# Mutating a nanobody against a Bradyrhizobium SET domain-containing protein

Target, a SET domain-containing protein from Bradyrhizobium: MSQTNNVSKPPDRIYVGRSKINGFGLFSRRTITRGNVIEKLEGAVGPLATKRTIQIDRDKHLCSEYIDFLNHCCRPNARLRVEGRGIVLIAIEEIGRDRDEVTIDYNCSEYSLAESFSCRCCEPARFIGGYRHLLETGQGDYLSRIEQFALPHLLSISSEYLSHN

Starting nanobody, numbered sequentially: EVQLVESGGRLVRTGGSLRLSCAASGSTVITYTMGWFRQAPGKEREVVALIFSGTSSTWHADFVKGRFTISRDNAKNTVYLQMNSLKPEDTAVYYCAAHEKSNNKFYWGQGTQVTVSS

Computed backbone of the complex, before any changes:
């Protein structure tokens, strides 16, 4: 047998539930230990950022079934890794089954966030505008903290910006 | 403030079909992400299907994909849940909800009972 899936489509590893952050969020059907894959997200890739996309390269933005539910946290429990035309969502802290909402830092993927906002995870709230905003407002401590998680296109774009300014 | 009234829940046989309605008043449904939730006895309320504010985009939970379809009729200010191929595990009270993104507030209907018998 070439497949190990049951006859019916198996449930996704993640599901949508009520978020304490904003509306609906992603949760895991299994406890996921730090460093392990939560889910692979694939979908349509286009040139325009929207509130429903994740930037995966300079001019490439992924739209996928679960992306609209992936909420921001300035100290998230997950990170992204780009694979081909999709992303892999990886735990950077333990994610408890049916307990912990899966979150990422939008500043780690979005150079300029399509719809900026004030976060709901910090007190006082932080303005979330993307990686560019962090550079332009001199948020060096924040940038240092997220450096290892920032997707490569952000580093490439910011290197060009700094060499001309 | 939006008020939501669900209707259409009843007893149906396994394999049957049912359409739930959620009539809204006090505000227009297109301004909210509208959803159907369900709660079986002794279980927590779970998201069944969503239709996003301002768009025709929808989302359905894995346990209902291919069987249930959420829809919105803006002229009637009503959200529907078409339920096909019903199973005993679909037995629950079904709630309509409206989510207002600006204040992260949920508005709930009173619920409608769906019972699926063998």
């Amino acid at each position: 047998m070439s497949q190990t899936n049951n006859v019916s489509k198996p449930p996704d590893r993640i599901y949508v539930g009520r978020s304490k952050i904003n509306g609906f969020g992603l949760f895991s059907r299994r406890t996921i230990t730090r460093g392990n894959v939560i889910e692979k997200l694939e979908g349509a890739v286009g040139p325009l950022a929207t509130k429903r996309t994740i930037q995966i390269d300079r001019d490439k933005h992924l739209c996928s079934e679960y992306i609209d539910f992936l909420n921001h946290c300035c100290r998230p429990n997950a990170r992204l890794r780009v694979e081909g035309r999709g992303i892999v969502l990886i735990a950077i802290e333990e994610i408890g089954r049916d307990r912990d909402e899966v979150t990422i830092d939008y500043n780690c993927s979005e150079y300029s966030l399509a719809e900026s906002f004030s976060c709901r995870c910090c007190e006082p709230a932080r303005f979330i505008g993307g990686y560019r905003h962090l550079l332009e407002t001199g948020q060096g401590d924040y940038l240092s903290r997220i450096e290892q998680f920032a997707l490569p296109h952000l580093l490439s774009i910011s290197s060009e910006y700094l060499s001309h300014n | 403030e939006v008020q939501l009234v669900e209707s259409g829940g009843r007893l149906v046989r396994t394999g049957g079909s049912l359409r739930l309605s959620c009539a809204a008043s006090g505000s227009t449904v297109i301004t909210y992400t509208m959803g159907w939730f369900r709660q079986a006895p002794g279980k927590e309320r779970e998201v069944v299907a969503l239709i996003f504010s301002g768009t025709s985009s929808t989302w359905h939970a894995d346990f209902v994909k291919g069987r249930f379809t959420i829809s919105r009729d803006n002229a009637k200010n009503t959200v529907y849940l078409q339920m096909n191929s019903l199973k005993p595990e679909d037995t629950a009270v079904y709630y309509c909800a409206a989510h207002e993104k600006s204040n992260n507030k949920f508005y709930w209907g009173q619920g409608t009972q769906v019972t699926v018998s063998s």

All structures and effects on binding described here were predicted by computation, not measured.

## K101S

In the binder's CDR3, K101 made a backbone hydrogen bond to target R120 and lay near the like-charged target K51. The binder bearing K101S was predicted to engage the target about as tightly as the starting design, which remained the incumbent. Serine kept the backbone bond, and removing the charge apparently mattered little.

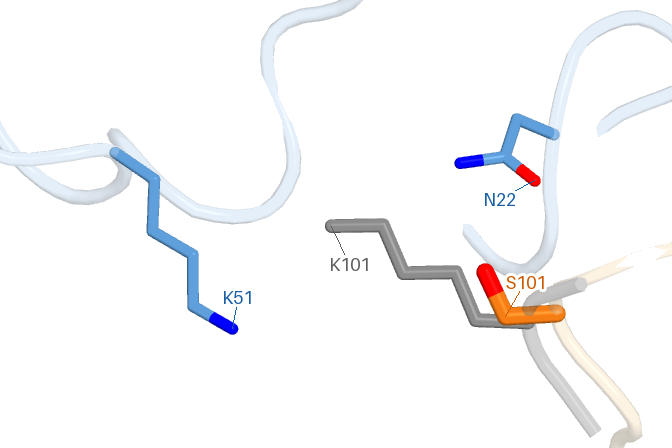
K101S near target N22 and K51, with the old side chain gray, the new one orange and target residues blue. Only one of the repeated predictions is pictured each time, with dashes for its possible hydrogen bonds; some don't hold up in repeat predictions, and the text doesn't count them.

## F106D

F106, also in CDR3, rested against target R18, G23 and F24. F106D sharply lowered predicted affinity. No reliable pose emerged, plausibly because a small, charged side chain could not replace the ring's packing.

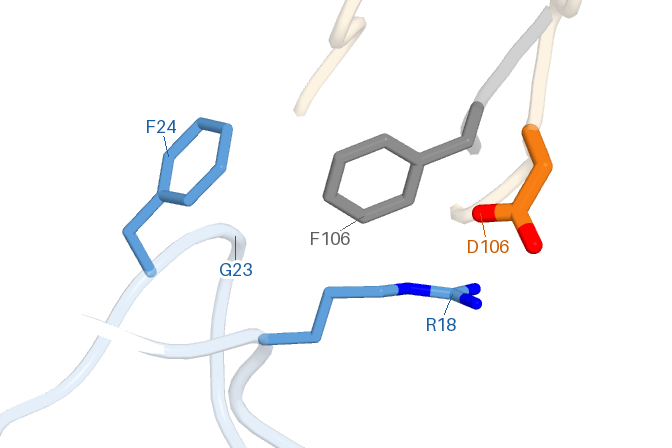
F106D overlaid on the earlier pose, with target R18, G23 and F24.

## F52Y, N104L and F106D

This variant combined F106D with mutations of CDR2's F52, which touched target F69, and CDR3's N104, which touched target N22 and hydrogen-bonded to the G23 backbone. The trio was predicted to be highly unfavorable for binding. The binder could not be placed confidently, and since F106D alone had done that, the other mutations could not be judged.

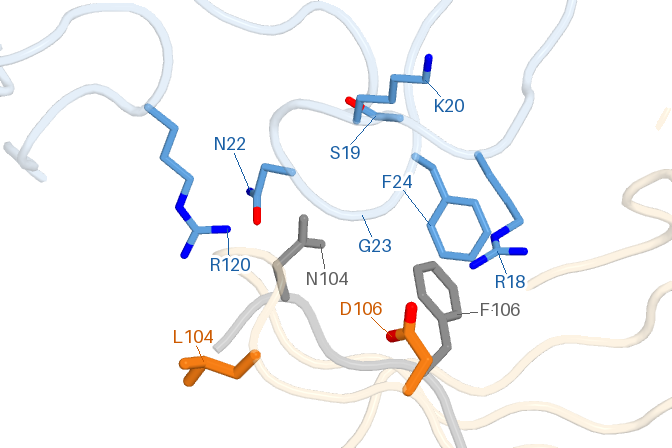
N104L and F106D overlaid on the earlier pose, near target R18, N22, G23 and F24.

## H99A

H99 in CDR3 lay against target G23. With H99A, modelled binding appeared greatly diminished. The pose became uncertain, suggesting that alanine was too short to reach the target's backbone there.

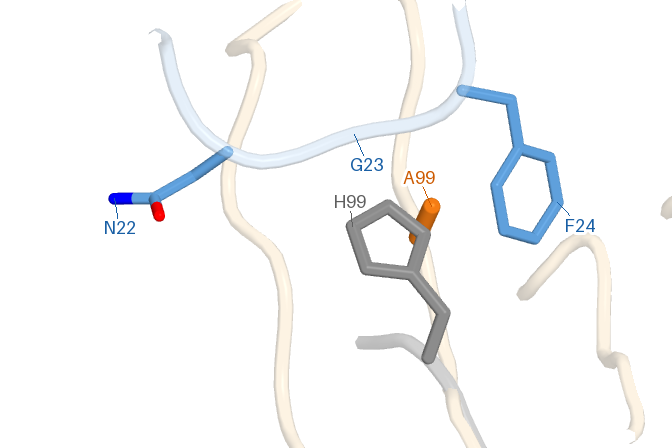
H99A beside target N22, G23 and F24.

## L50V

L50 in CDR2 contacted two target rings, F24 and F69. L50V was an affinity-enhancing change in the prediction and became the incumbent. Valine kept both contacts, and binder F52 now reached target D68. Binder W59 lost its hydrogen bond to target E65, while binder D62 no longer sat near that like charge. The shorter side chain may have let the surfaces settle together differently.

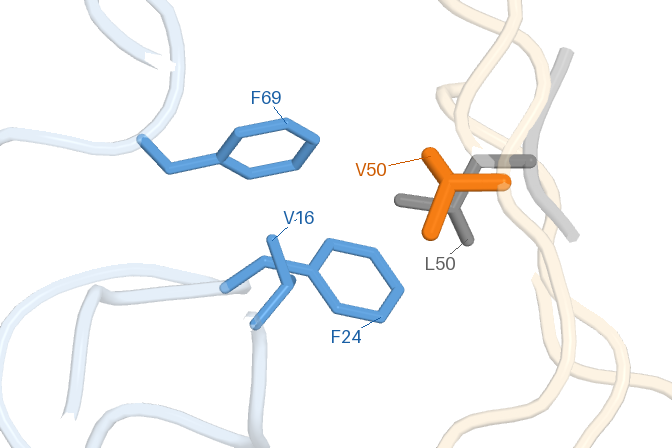
L50V with target V16, F24 and F69.

## S53A, T55S and K101S

In CDR2, S53 had no consistent target contact and T55 only grazed target R52, while CDR3's K101 bonded through its backbone to target R120. The binder bearing all three mutations was predicted to engage the target more tightly than the incumbent, and replaced it. S101 kept the backbone bond, and neither A53 nor S55 made a steady contact. The contacts did not explain the gain, and no single mutation could be credited.

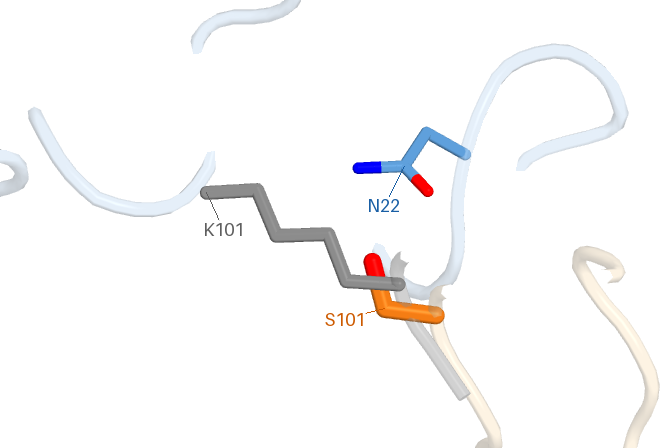
K101S beside target N22.

## G35Y

G35 in CDR1 only brushed target F24. G35Y cut predicted affinity steeply. No dependable pose was found, probably because a tyrosine ring had no room there.

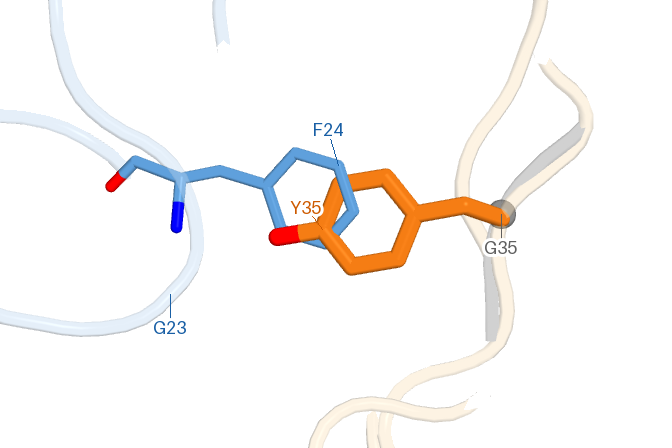
G35Y overlaid on the earlier pose, with target G23 and F24.

## S101D

The binder's S101 held target R120 through a backbone hydrogen bond alone. S101D was computed to be favorable for binding and was carried forward. Aspartate preserved that bond and added a salt bridge to R120, the likely source of the gain.

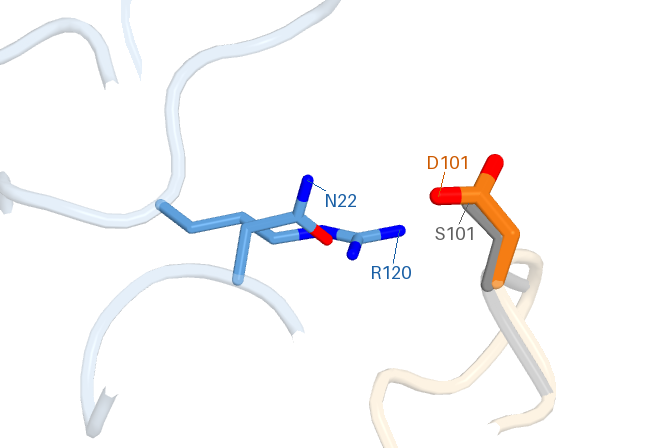
S101D with target N22 and R120.

## F106V

F106V put a small, branched hydrophobe in place of the binder ring lying on target R18, G23 and F24. In its presence, predicted binding appeared much weaker. The complex could not be modelled with confidence, suggesting that hydrophobicity without the ring's size and shape was insufficient.

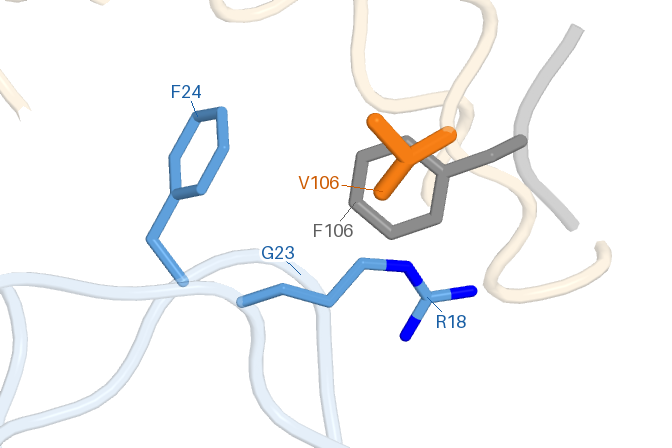
F106V with target R18, G23 and F24.

## G35R

G35R introduced a long, charged side chain where the binder's glycine had skimmed target F24. It was predicted to be a strongly affinity-reducing change. As with tyrosine, no credible pose resulted, and the same outcome from such different chemistries pointed to crowding.

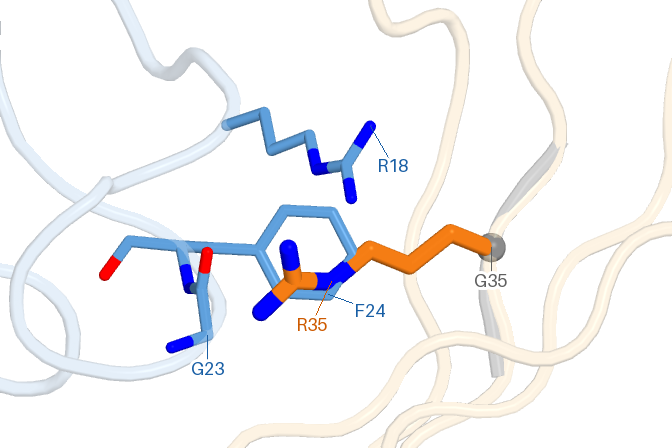
G35R overlaid on the earlier pose, with target R18, G23 and F24.

## V50L, S55T and D101E

In the incumbent, V50 touched target F24 and F69, S55 by now hydrogen-bonded to target R52, and D101 paired with target R120. The binder bearing these three mutations was expected to engage the target less tightly than the incumbent.

L50 still touched both rings, but T55 lost the R52 bond, and E101 kept only its backbone bond. Binder V47, F52 and W59 lost contact with target V16, D68 and Y66 respectively, although W59 regained its bond to target E65. Each mutation added just one carbon, hinting at a close fit, but their effects could not be separated.

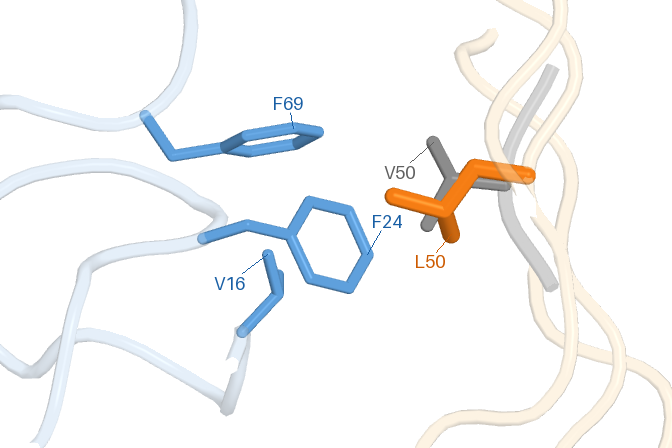
V50L with target V16, F24 and F69.

## W59V

W59 in CDR2 spanned target V16, E65, Y66 and F69. W59V was very unfavorable for predicted binding. Valine reached only E65 and F69, and binder N104 lost contact with target R120. This broad patch seemed to need a side chain of matching breadth.

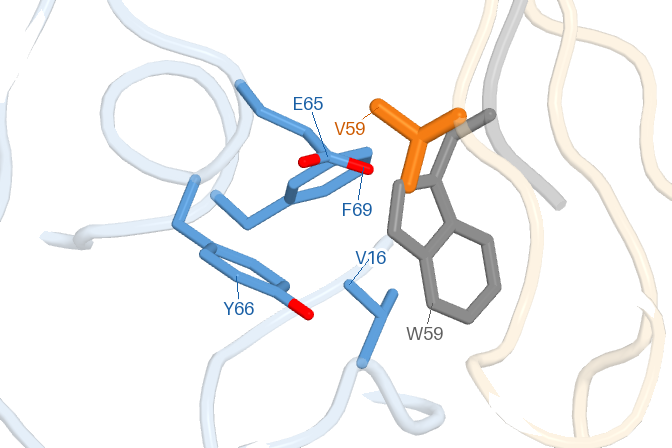
W59V with target V16, E65, Y66 and F69.

## N104G

The incumbent's N104 hydrogen-bonded to the backbone of target I21 and G23 and leaned on target R120. With N104G, computed binding appeared diminished. Glycine lost both bonds and scarcely reached R120, and a new hydrogen bond from binder D101 to target N22 apparently did not compensate.

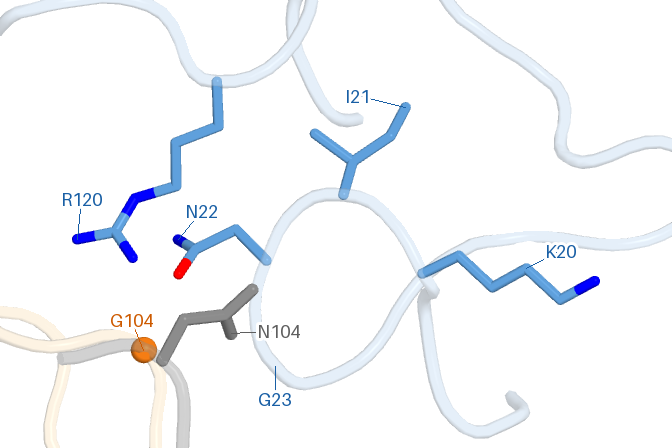
N104G with target I21, N22, G23 and R120.

## F106N

F106N exchanged the binder's ring on target R18, G23 and F24 for a neutral amide. The change reduced predicted affinity severely and left no trustworthy pose. With acidic, aliphatic and polar replacements faring alike, loss of the ring was the likeliest cause.

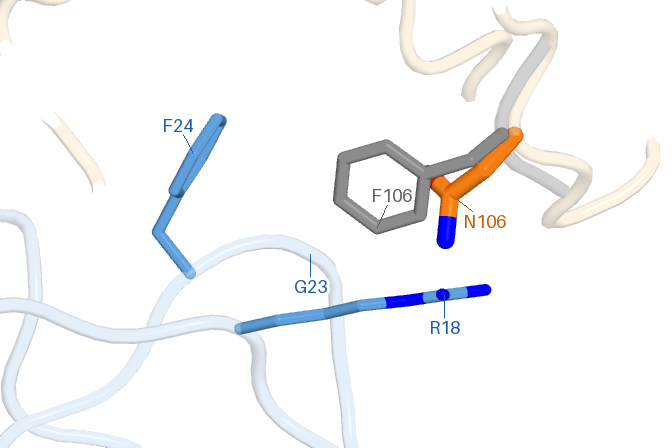
F106N overlaid on the earlier pose, with target R18, G23 and F24.

## S55R

S55 in CDR2 formed a hydrogen bond with target R52. S55R was a roughly affinity-neutral change in the model, so the incumbent stayed. Arginine lay against R52, and this packing may have offset both the lost bond and the repulsion between positive charges.

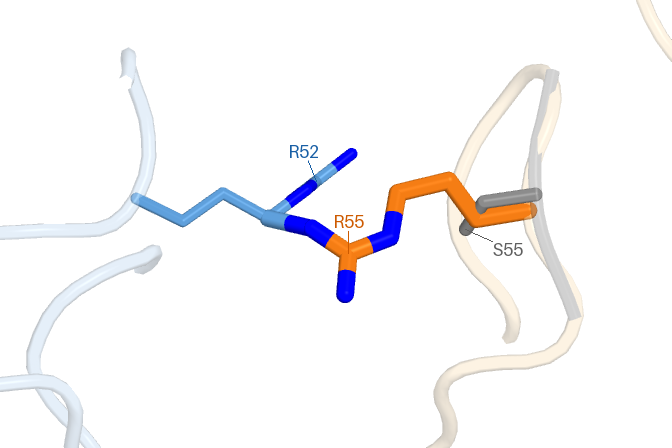
S55R beside target R52.

## T33I, F52Y and N104D

T33 in CDR1 touched target F24, binder F52 met target D68 and F69, and binder N104 engaged target I21, G23 and R120. The binder bearing all three mutations was predicted to hold the target far less tightly than the incumbent.

I33 and Y52 kept the old contacts, and Y52 added packing with target R52 and a hydrogen bond to D68. D104 kept the G23 bond and touched target N22, but lost I21 and R120, while binder D101 gained a bond to N22. The losses at 104, or the cost of burying new polar groups, may have outweighed the additions, though no mutation was isolated.

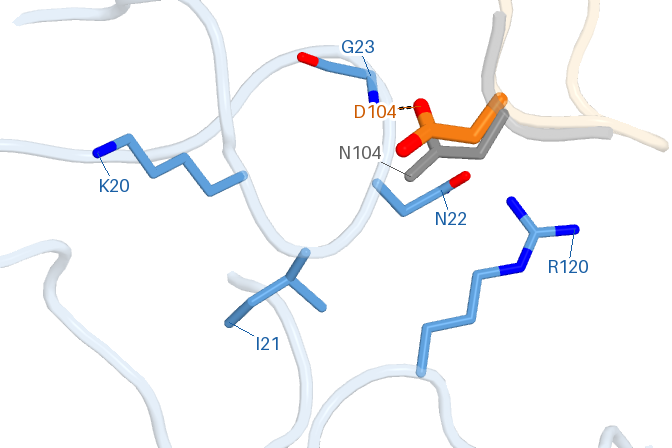
N104D with target I21, N22, G23 and R120.

## S55T, H99G and D101Y

Binder S55 hydrogen-bonded to target R52, H99 both touched and bonded to target G23, and D101 formed the salt bridge with target R120. Together, the three mutations lowered predicted affinity drastically, and the pose was unresolved. Given the H99A result, losing the histidine might have sufficed, but the other two could have contributed.

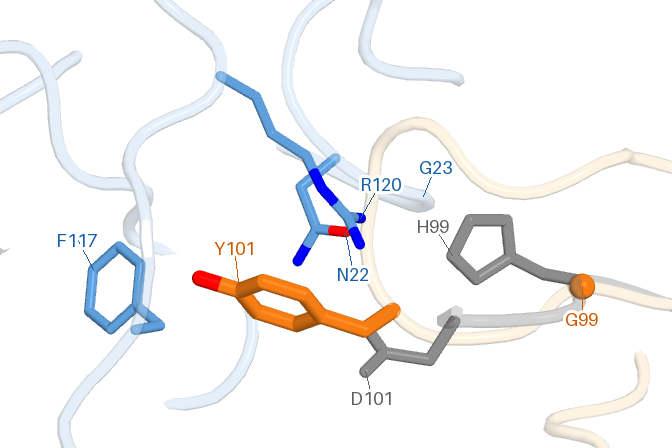
D101Y and H99G overlaid on the earlier pose, with target N22, G23, F117 and R120.

## The final design

The best design overall: EVQLVESGGRLVRTGGSLRLSCAASGSTVITYTMGWFRQAPGKEREVVAVIFAGSSSTWHADFVKGRFTISRDNAKNTVYLQMNSLKPEDTAVYYCAAHEDSNNKFYWGQGTQVTVSS

It carried L50V, S53A, T55S and K101D, the last reached by way of serine. Its predicted binding was far better than the starting design's, and its interface was modelled with confidence.

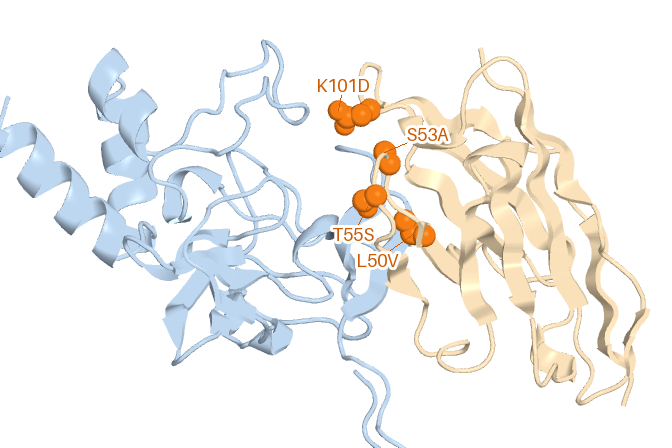
The final complex, with the target pale blue, the binder pale orange and side chains that differ from the start as orange spheres.

## What this target wants from a binder

The predictions favored large aromatic side chains at two binder positions: F106 against target R18, G23 and F24, and W59 across target V16, E65, Y66 and F69. At binder position 50, valine suited target F24 and F69 better than leucine. Binder T33, F37, V47 and F52 also packed around those rings, though none was varied alone.

In CDR3, the predictions favored H99 and N104 for hydrogen bonding to the backbone of the target's I21–G23 loop, and aspartate at 101 for pairing with target R120. Binder position 55 was more permissive, accepting serine or arginine.

They argued against placing bulk at binder G35, shrinking W59, H99 or F106, and removing the side chain of N104.